# Substitutions in a minibinder against a VOC domain-containing protein

The target is a VOC domain-containing protein from Bacillaceae.

Target sequence: MAFKIELFVIDLHQSIHFYQEILGCSLMKQGENSALFKNEDTFLLLTGESILDEDHYFKKRNLANKGVGVELILSVDDVNDHYEQITKVALGVIESPIKHQSWGATDFRVIDPDGYYIRLTSKG

Starting binder sequence: MSAERKRELARELARENRIPYEQALNMVEMLHRRLKKKGYSEEELAAIIREKVGYLAQADHRVAARLNQ

Predicted starting complex, target first:
């Protein structure tokens, strides 16, 4: 049994550049209306939402509230280095600044162009 | 690409994308570092960096606007 996450996005090219250049995700394959990222054992599929017809479950539910109740968690090798780079190139995407948590983790949070919520956190 | 050429490109991109010069320069340097070993001509490299900066600036503005709601 395996997990893959699919995100429906308004502008596929914008999202590809966000995940690749801002978050440092590895682009594995790109199609006409989709892009597959692989980082270690996980897969993230970005799909242009224009392929959804009017009968699709997400179309009926109004895509204005994408990802409500879901947080994507990226465990990275050097969370401070990621934070520093993002503040230099895209400060506007940072929703929650970097913080050393009382339980030992160091994390911060960003929003992607579609409103998907992402936490970058230390490994271990 | 030379340091002067990167600064020139960053000035153009800051104006075109309505972002601070330092932000544009950081984007140019980041992208140049990742792309320089891929065999592009100087013209191709500049064109690719310009395109990517456009997408990154749009994403930054879109999310910033979303967070200010």
């Amino acid at each position: 049994m395996a997990f893959k996450i699919e995100l429906f996005v308004i502008d596929l090219h914008q999202s590809i550049h966000f995940y690749q250049e801002i978050l440092g995700c590895s682009l594995m394959k790109q199609g006409e209306n989709s892009a597959l990222f692989k980082n270690e054992d996980t897969f993230l599929l970005l799909t242009g939402e224009s392929i959804l017809d009017e009968d699709h479950y997400f179309k009926k539910r109004n895509l204005a509230n994408k990802g409500v109740g879901v947080e994507l968690i990226l465990s990275v090798d050097d969370v401070n280095d990621h934070y520093e780079q993002i503040t230099k190139v895209a400060l506007g995407v940072i929703e929650s600044p970097i913080k050393h948590q009382s339980w030992g983790a160091t994390d911060f949070r960003v929003i992607d162009p579609d409103g998907y919520y992402i936490r970058l956190t230390s490994k271990g | 690409m030379s340091a002067e050429r990167k600064r020139e490109l960053a000035r153009e991109l800051a104006r075109e994308n309505r972002i601070p010069y330092e932000q544009a320069l950081n984007m140019v340097e980041m992208l140049h570092r990742r792309l320089k070993k891929k065999g592009y001509s100087e013209e191709e490299l500049a064109a690719i960096i310009r395109e990517k900066v456009g997408y990154l600036a749009q994403a930054d503005h879109r999310v910033a606007a979303r967070l200010n709601q």

Every structure and every effect on binding described here is computed, not measured.

## A to L at position 64

Binder A64, in helix 3, only grazes target G92, so what happens if it becomes leucine? Predicted affinity decreases sharply, and the candidate has no reliable binding pose. There may be too little room for leucine. The starting design remains the template for further substitutions.

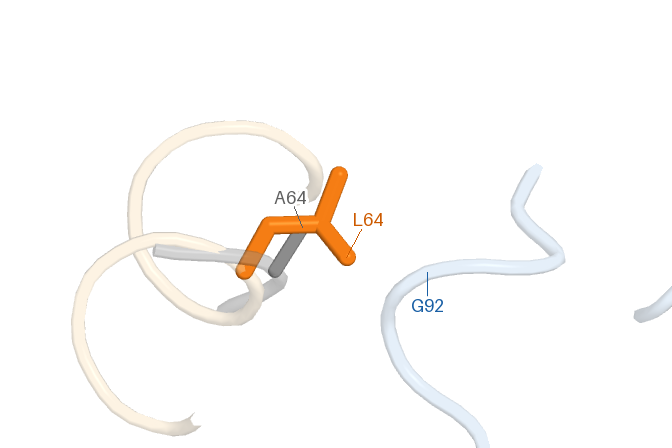
A to L at position 64 near target G92, with the old side chain gray, the new one orange and the target blue. Here and below, any dashes link polar atoms that lie close in one sampled model; only those that persist from model to model count as bonds in the text.

## R to K at position 34

In helix 2, binder R34 rests against target E21, forming a salt bridge to its side chain and a hydrogen bond to its backbone. Can lysine stand in? The substitution is computed to be strongly unfavorable, and the pose becomes uncertain. Lysine keeps the charge, but probably cannot reach both partners as arginine's broad guanidinium group does.

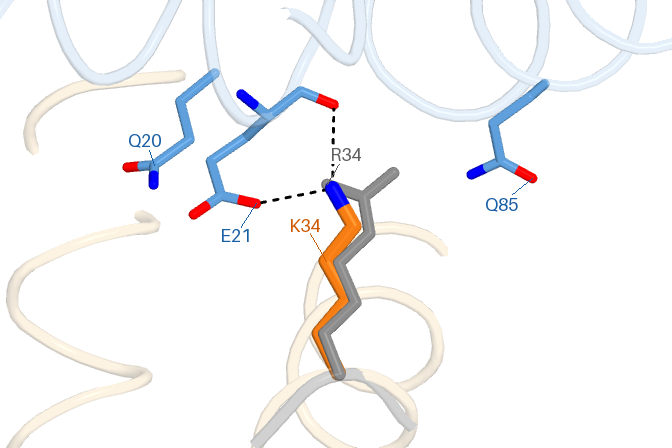
R to K at position 34, with target Q20, E21 and Q85.

## L to A at position 31

What comes of trimming binder L31, another helix 2 contact with target E21, to alanine? The candidate underperforms badly in silico and cannot be placed with confidence. Alanine may leave a gap where leucine supports the glutamate.

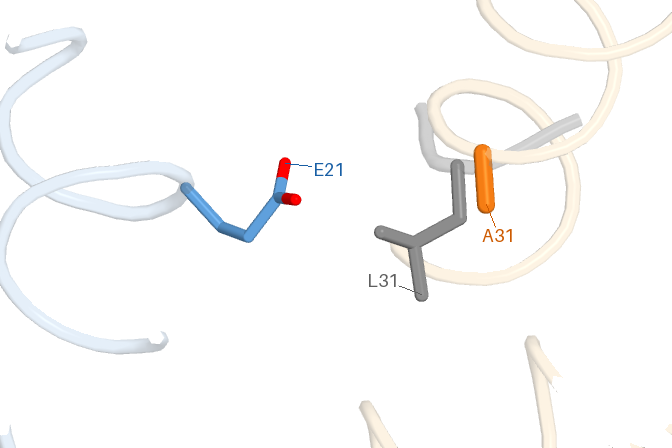
L to A at position 31, overlaid on the template's pose beside target E21.

## Y to Q at position 55

Binder Y55, in helix 3, lies across target H13, Q14 and H17. Does glutamine suit these polar neighbors? Predicted affinity decreases steeply, with no dependable pose. A flat ring likely covers this stretch of helix better than a flexible amide.

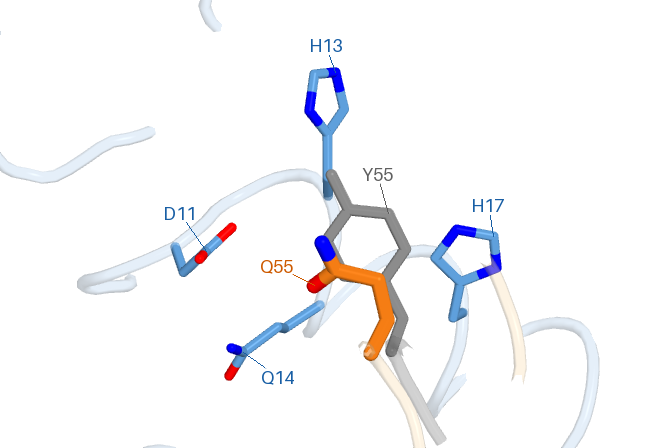
Y to Q at position 55, with target D11, H13, Q14 and H17.

## R to Y at position 62

How does tyrosine fare in place of binder R62, which reaches from helix 3 to touch target P113 and hydrogen-bond to Q14? The modelled interface deteriorates severely, leaving no trustworthy contacts. The rigid ring may be unable to reproduce arginine's bond.

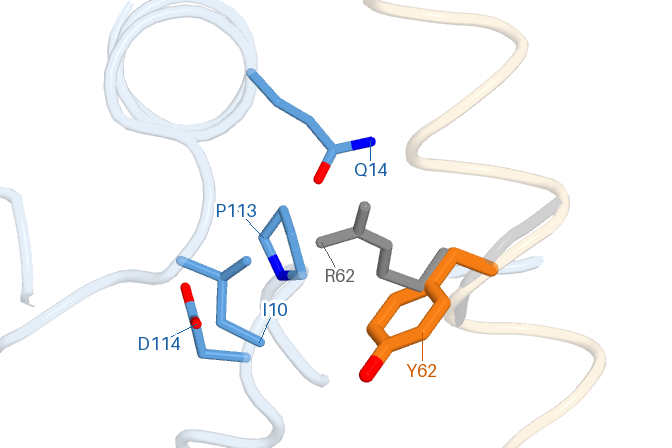
R to Y at position 62, with target I10, Q14, P113 and D114.

## L to K at position 56

Binder L56, in helix 3, nestles among target H17, E21 and I22. What does lysine do so near a glutamate? It is computed to be highly unfavorable, and no clear pose emerges. Burying a charge probably costs more than any salt bridge could repay.

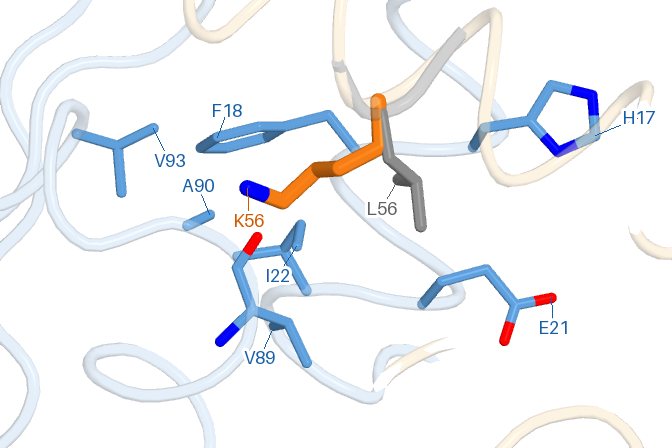
L to K at position 56, overlaid on the template's pose near target H17, E21 and I22.

## Q to Y at position 23 and Y to H at position 55

Binder Q23, in helix 2, touches target V89 and hydrogen-bonds to its backbone, while binder Y55 covers target H13, Q14 and H17. What if they become tyrosine and histidine? Predicted affinity decreases greatly, and placement is unreliable. Losing the amide, shrinking the ring at 55, or both could be responsible.

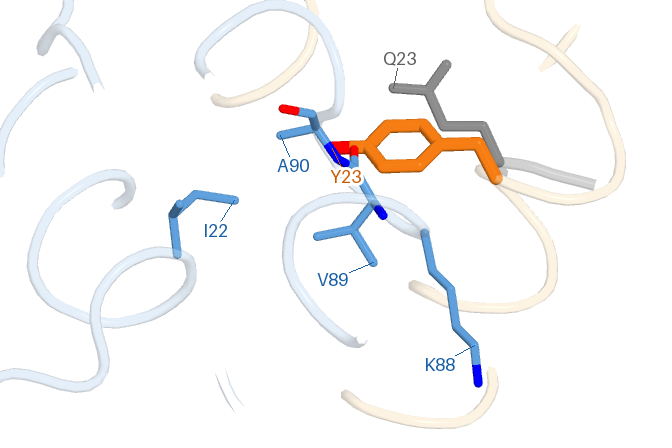
Q to Y at position 23, overlaid on the template's pose near target K88, V89 and A90.

## A to G at position 64

Given its faint contact with target G92, can binder A64 become glycine? The candidate underperforms by a wide margin in silico, without a settled pose. So small a contact hardly explains this, but glycine may destabilize helix 3.

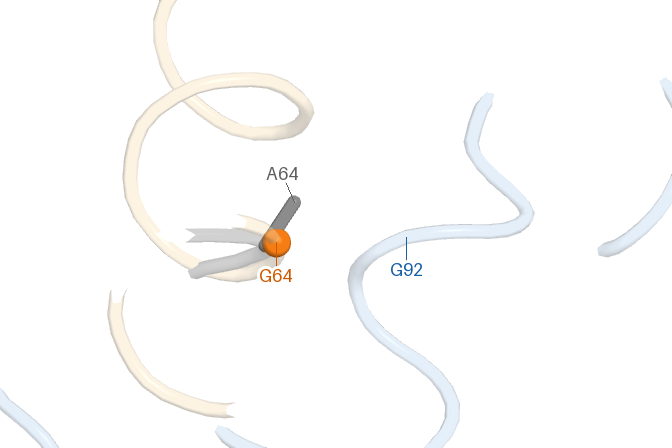
A to G at position 64, beside target G92.

## N to L at position 26

Binder N26, in helix 2, leans on target K88 and hydrogen-bonds to its backbone. Will the similarly sized leucine serve? The modelled interface deteriorates markedly, and the pose is in doubt. Leucine cannot make that bond, which is a plausible cause.

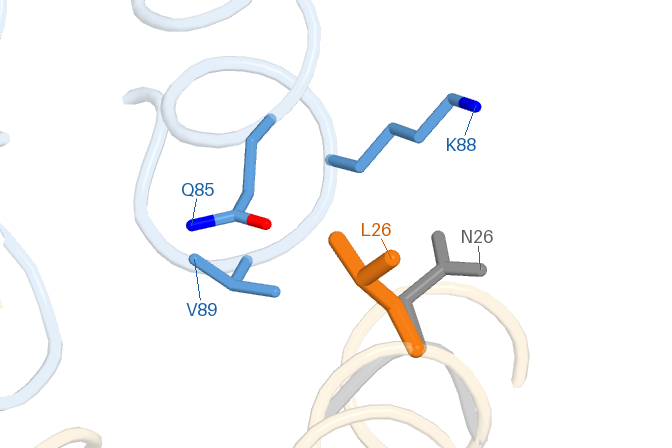
N to L at position 26, overlaid on the template's pose near target Q85, K88 and V89.

## M to L at position 30 and A to H at position 59

Binder M30, in helix 2, meets target Q85 and V89, and binder A59, in helix 3, meets target Q14. How do leucine and histidine compare? The pair is computed to be very unfavorable, yielding no credible pose. Histidine may crowd the target, or branched leucine may fit less well than methionine.

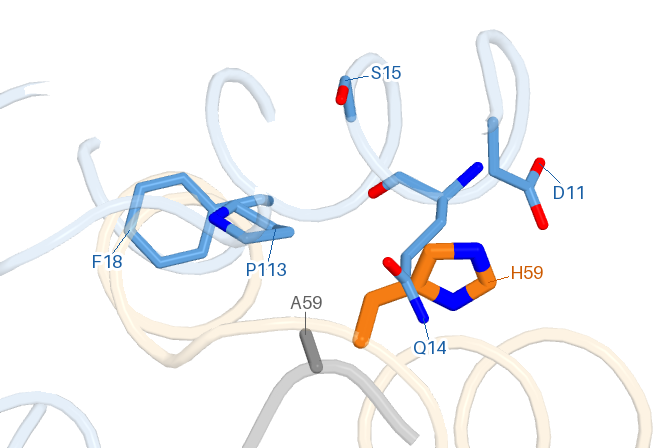
A to H at position 59, overlaid on the template's pose near target Q14, F18 and P113.

## N to E at position 26 and Y to T at position 55

What if glutamate replaces binder N26 beside target K88, while threonine replaces binder Y55 over target H13, Q14 and H17? Predicted affinity decreases drastically, and the binder's placement is unresolved. Any attraction to the lysine may be outweighed by losing the amide or the ring. The template is still the starting design.

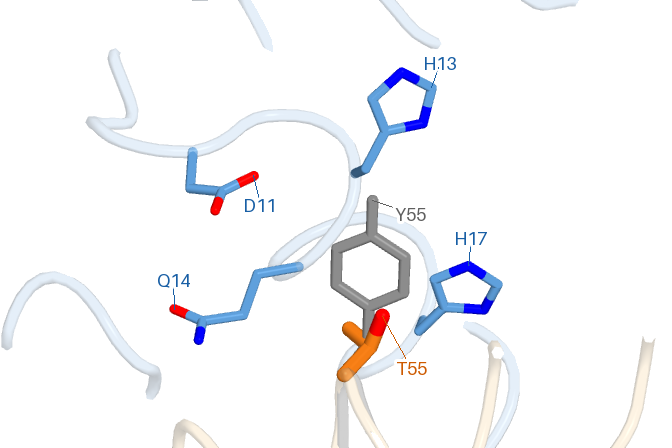
Y to T at position 55, overlaid on the template's pose near target H13, Q14 and H17.

## L to E at position 35 and V to I at position 63

Binder L35, in helix 2, has no consistent target contact, whereas binder V63, in helix 3, sits against target V93, I111 and D112. What follows from glutamate at 35 and isoleucine at 63? The modelled interface improves, and this candidate becomes the template.

Binder I63 keeps valine's partners and also reaches target F18 and P113, while binder E35 brings a like charge near target E21. Elsewhere, binder R66 settles against target D114, and binder D60 and L67 loosen from target A90 and E95, respectively. Fuller hydrophobic packing by isoleucine is a plausible explanation, but neither substitution is tested alone.

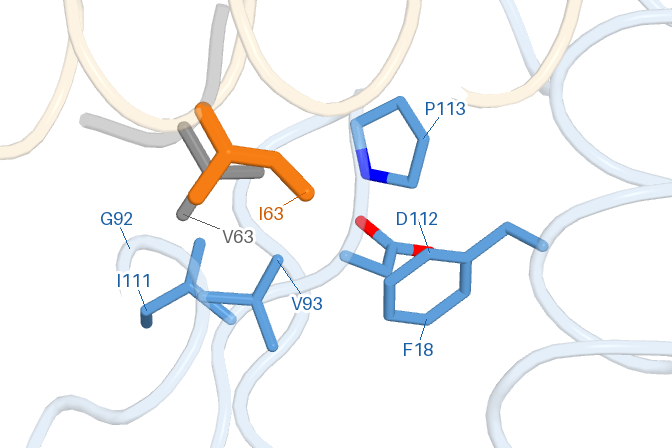
V to I at position 63, with target F18, V93, I111, D112 and P113.

## L to R at position 67

Near the end of helix 3, binder L67 now just brushes target G92, E95 and I111. Is this a place for arginine? Predicted affinity increases, and the substitution joins the template. Binder R67 hydrogen-bonds to the backbone of target G92 and I94 and lies against I111. Its long side chain appears well suited to reaching the loop's exposed carbonyls. Binder R62 also gains contact with target I10.

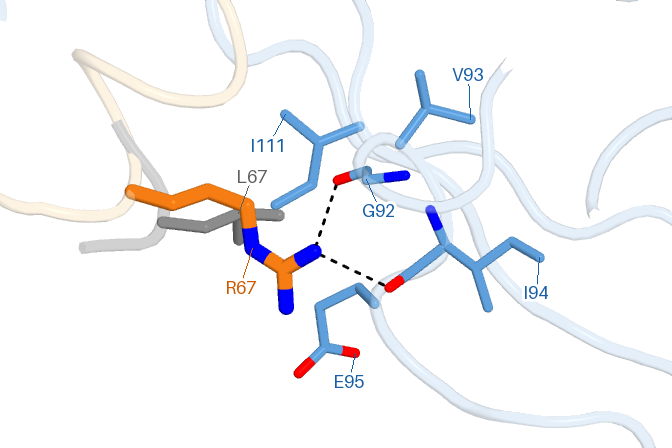
L to R at position 67, with target G92, I94, E95 and I111.

## R to H at position 34 and R to Y at position 62

Binder R34 holds target E21 by a salt bridge and a backbone hydrogen bond, and binder R62 touches target I10 and P113 while bonding to Q14. Can histidine and tyrosine take over in this template? The candidate heavily underperforms in silico.

Binder H34 hydrogen-bonds to target E21 without the salt bridge, and binder Y62 merely skims target P113. Binder Q58 loses its hold on target Q14, and binder R66 its packing against target D114. New contacts from binder A59 to target Q14 and from binder D60 to the backbone of target G92 apparently do not compensate. The result agrees with the earlier single substitutions of these arginines.

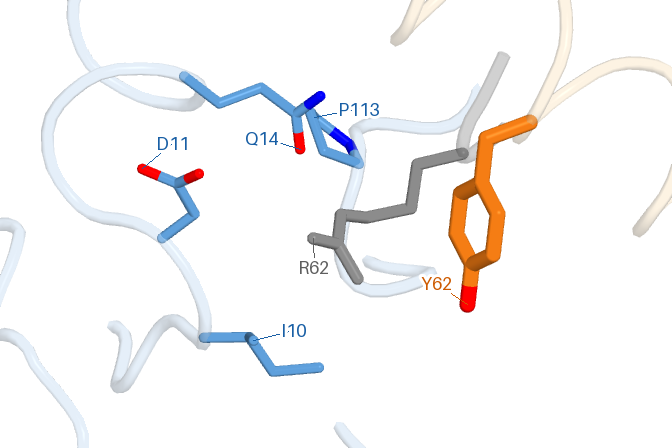
R to Y at position 62, with target I10, D11, Q14 and P113.

## D to M at position 60

Binder D60, in helix 3, makes only glancing contact with target A90, G92 and V93. How does methionine do there? It is computed to be favorable and is carried forward. Binder M60 fits against target I22, A90 and V93. This nonpolar patch probably prefers a hydrophobic side chain to a carboxylate, which must shed water to approach it.

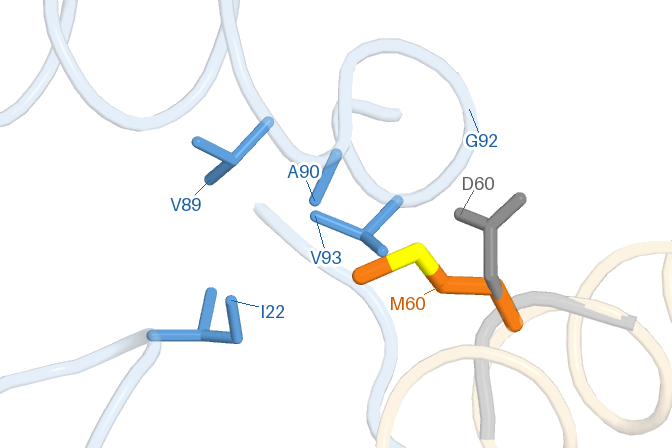
D to M at position 60, with target I22, A90, G92 and V93.

## M to V at position 60 and I to V at position 63

Binder M60 contacts target I22, A90 and V93, and binder I63 contacts target F18, V93, D112 and P113. What if both become valine? Predicted affinity decreases, so the template stands. Binder V60 retains only target A90, and binder V63 touches target I111 but gives up F18. The shorter side chains likely underfill the hydrophobic surface, though their shares of the loss are unknown.

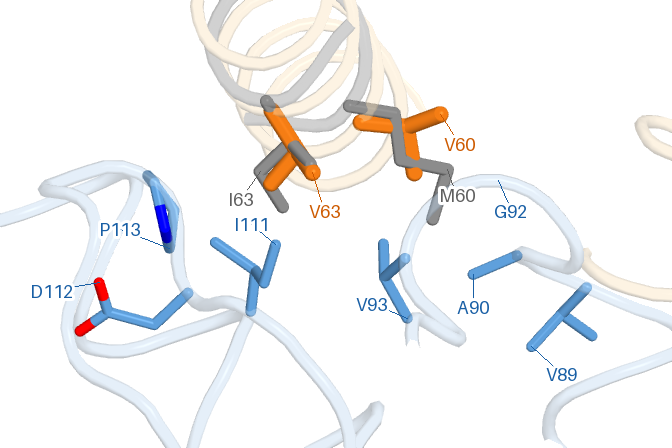
M to V at position 60 and I to V at position 63, with target A90, V93, I111 and P113.

## M to R at position 30 and R to Q at position 66

Binder M30 lies against target Q85 and V89. Binder R66, in helix 3, touches target D114 and G115 and bonds to the former's backbone. What do arginine at 30 and glutamine at 66 bring? The modelled interface deteriorates greatly.

Binder R30 abandons methionine's partners and bonds to the backbone of target E21, while binder R34 loses that bond. Binder Q66 bonds to the backbone of target P113 and G115, and binder R62 gains a backbone bond to target P113 and a salt bridge with D114. Lost packing and competition between the helix 2 arginines may outweigh these gains, although the substitution at 66 could also contribute.

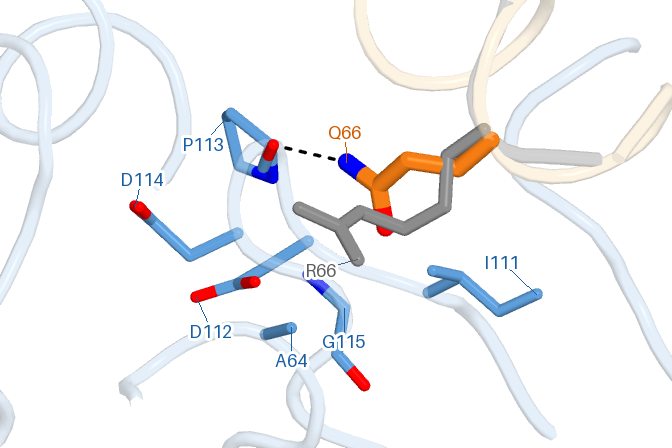
R to Q at position 66, with target P113, D114 and G115.

## M to L at position 27 and M to F at position 60

Binder M27, in helix 2, touches target V89, and binder M60 spans target I22, A90 and V93. How do leucine at 27 and phenylalanine at 60 fare? The candidate outperforms the template in silico and replaces it. Both positions keep the same partners, so the contacts alone do not explain the gain. The ring may fill its patch more fully, or either less flexible side chain may lose less freedom on binding.

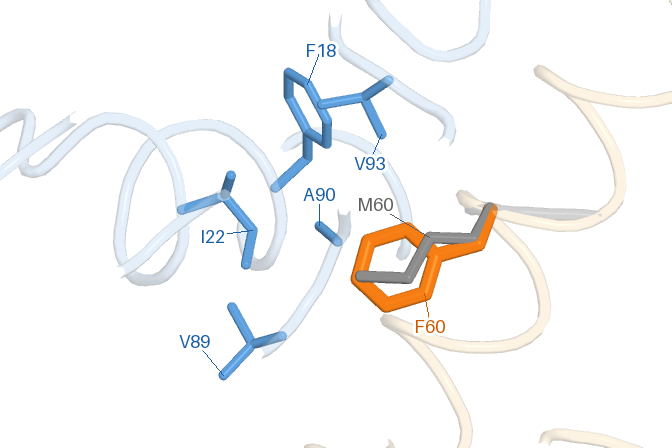
M to F at position 60, with target F18, I22, A90 and V93.

## L to H at position 27

Can histidine take the place of binder L27 against target V89? Predicted affinity decreases sharply, and no convincing pose remains. Methionine and leucine both offer the valine a nonpolar surface, which a polar ring probably cannot match.

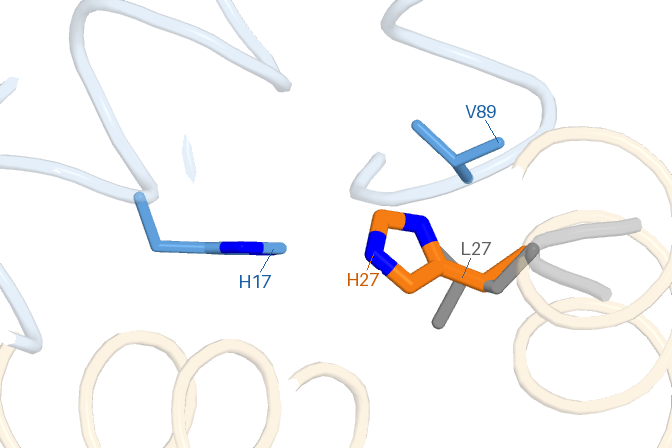
L to H at position 27, with target H17 and V89.

## What this target wants from a binder

The best design is the candidate that introduces L27 and F60, and it also carries E35, I63 and R67. In silico it far outperforms the starting design, with a confidently modelled interface.

Final binder sequence: MSAERKRELARELARENRIPYEQALNLVEMLHRREKKKGYSEEELAAIIREKVGYLAQAFHRIAARRNQ

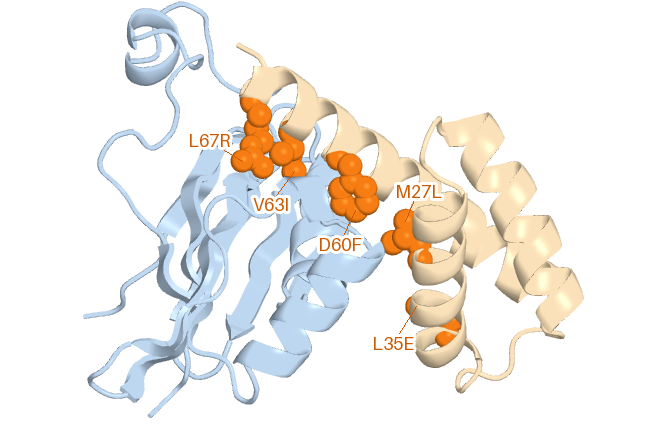
The final complex, with the target pale blue, the binder pale orange and side chains that differ from the start as orange spheres.

The predictions favor a well-filled hydrophobic center on binder helix 3: leucine at 56, a large nonpolar residue such as phenylalanine at 60 against target I22, A90 and V93, and isoleucine at 63 reaching target F18. On helix 2, they favor nonpolar side chains at 27 and 30 against target V89, and leucine at 31 beside target E21.

Around that center, they favor polar groups that reach the target's backbone: binder N26 to target K88, binder R67 to target G92 and I94, and binder R34 to target E21, with its salt bridge as well. Binder Y55 and R62 are best kept beside target Q14, and alanine is preferred to leucine or glycine at binder position 64. Support for binder Q23, M30, E35, A59, I63 and R66 comes only from paired substitutions, as does the step to L27 and F60, and E35 may simply be a passenger.

The predictions argue against shrinking the hydrophobic contacts, putting charged or polar groups at binder positions 27, 56 or 60, and assuming that the same charge makes lysine a substitute for arginine at 34.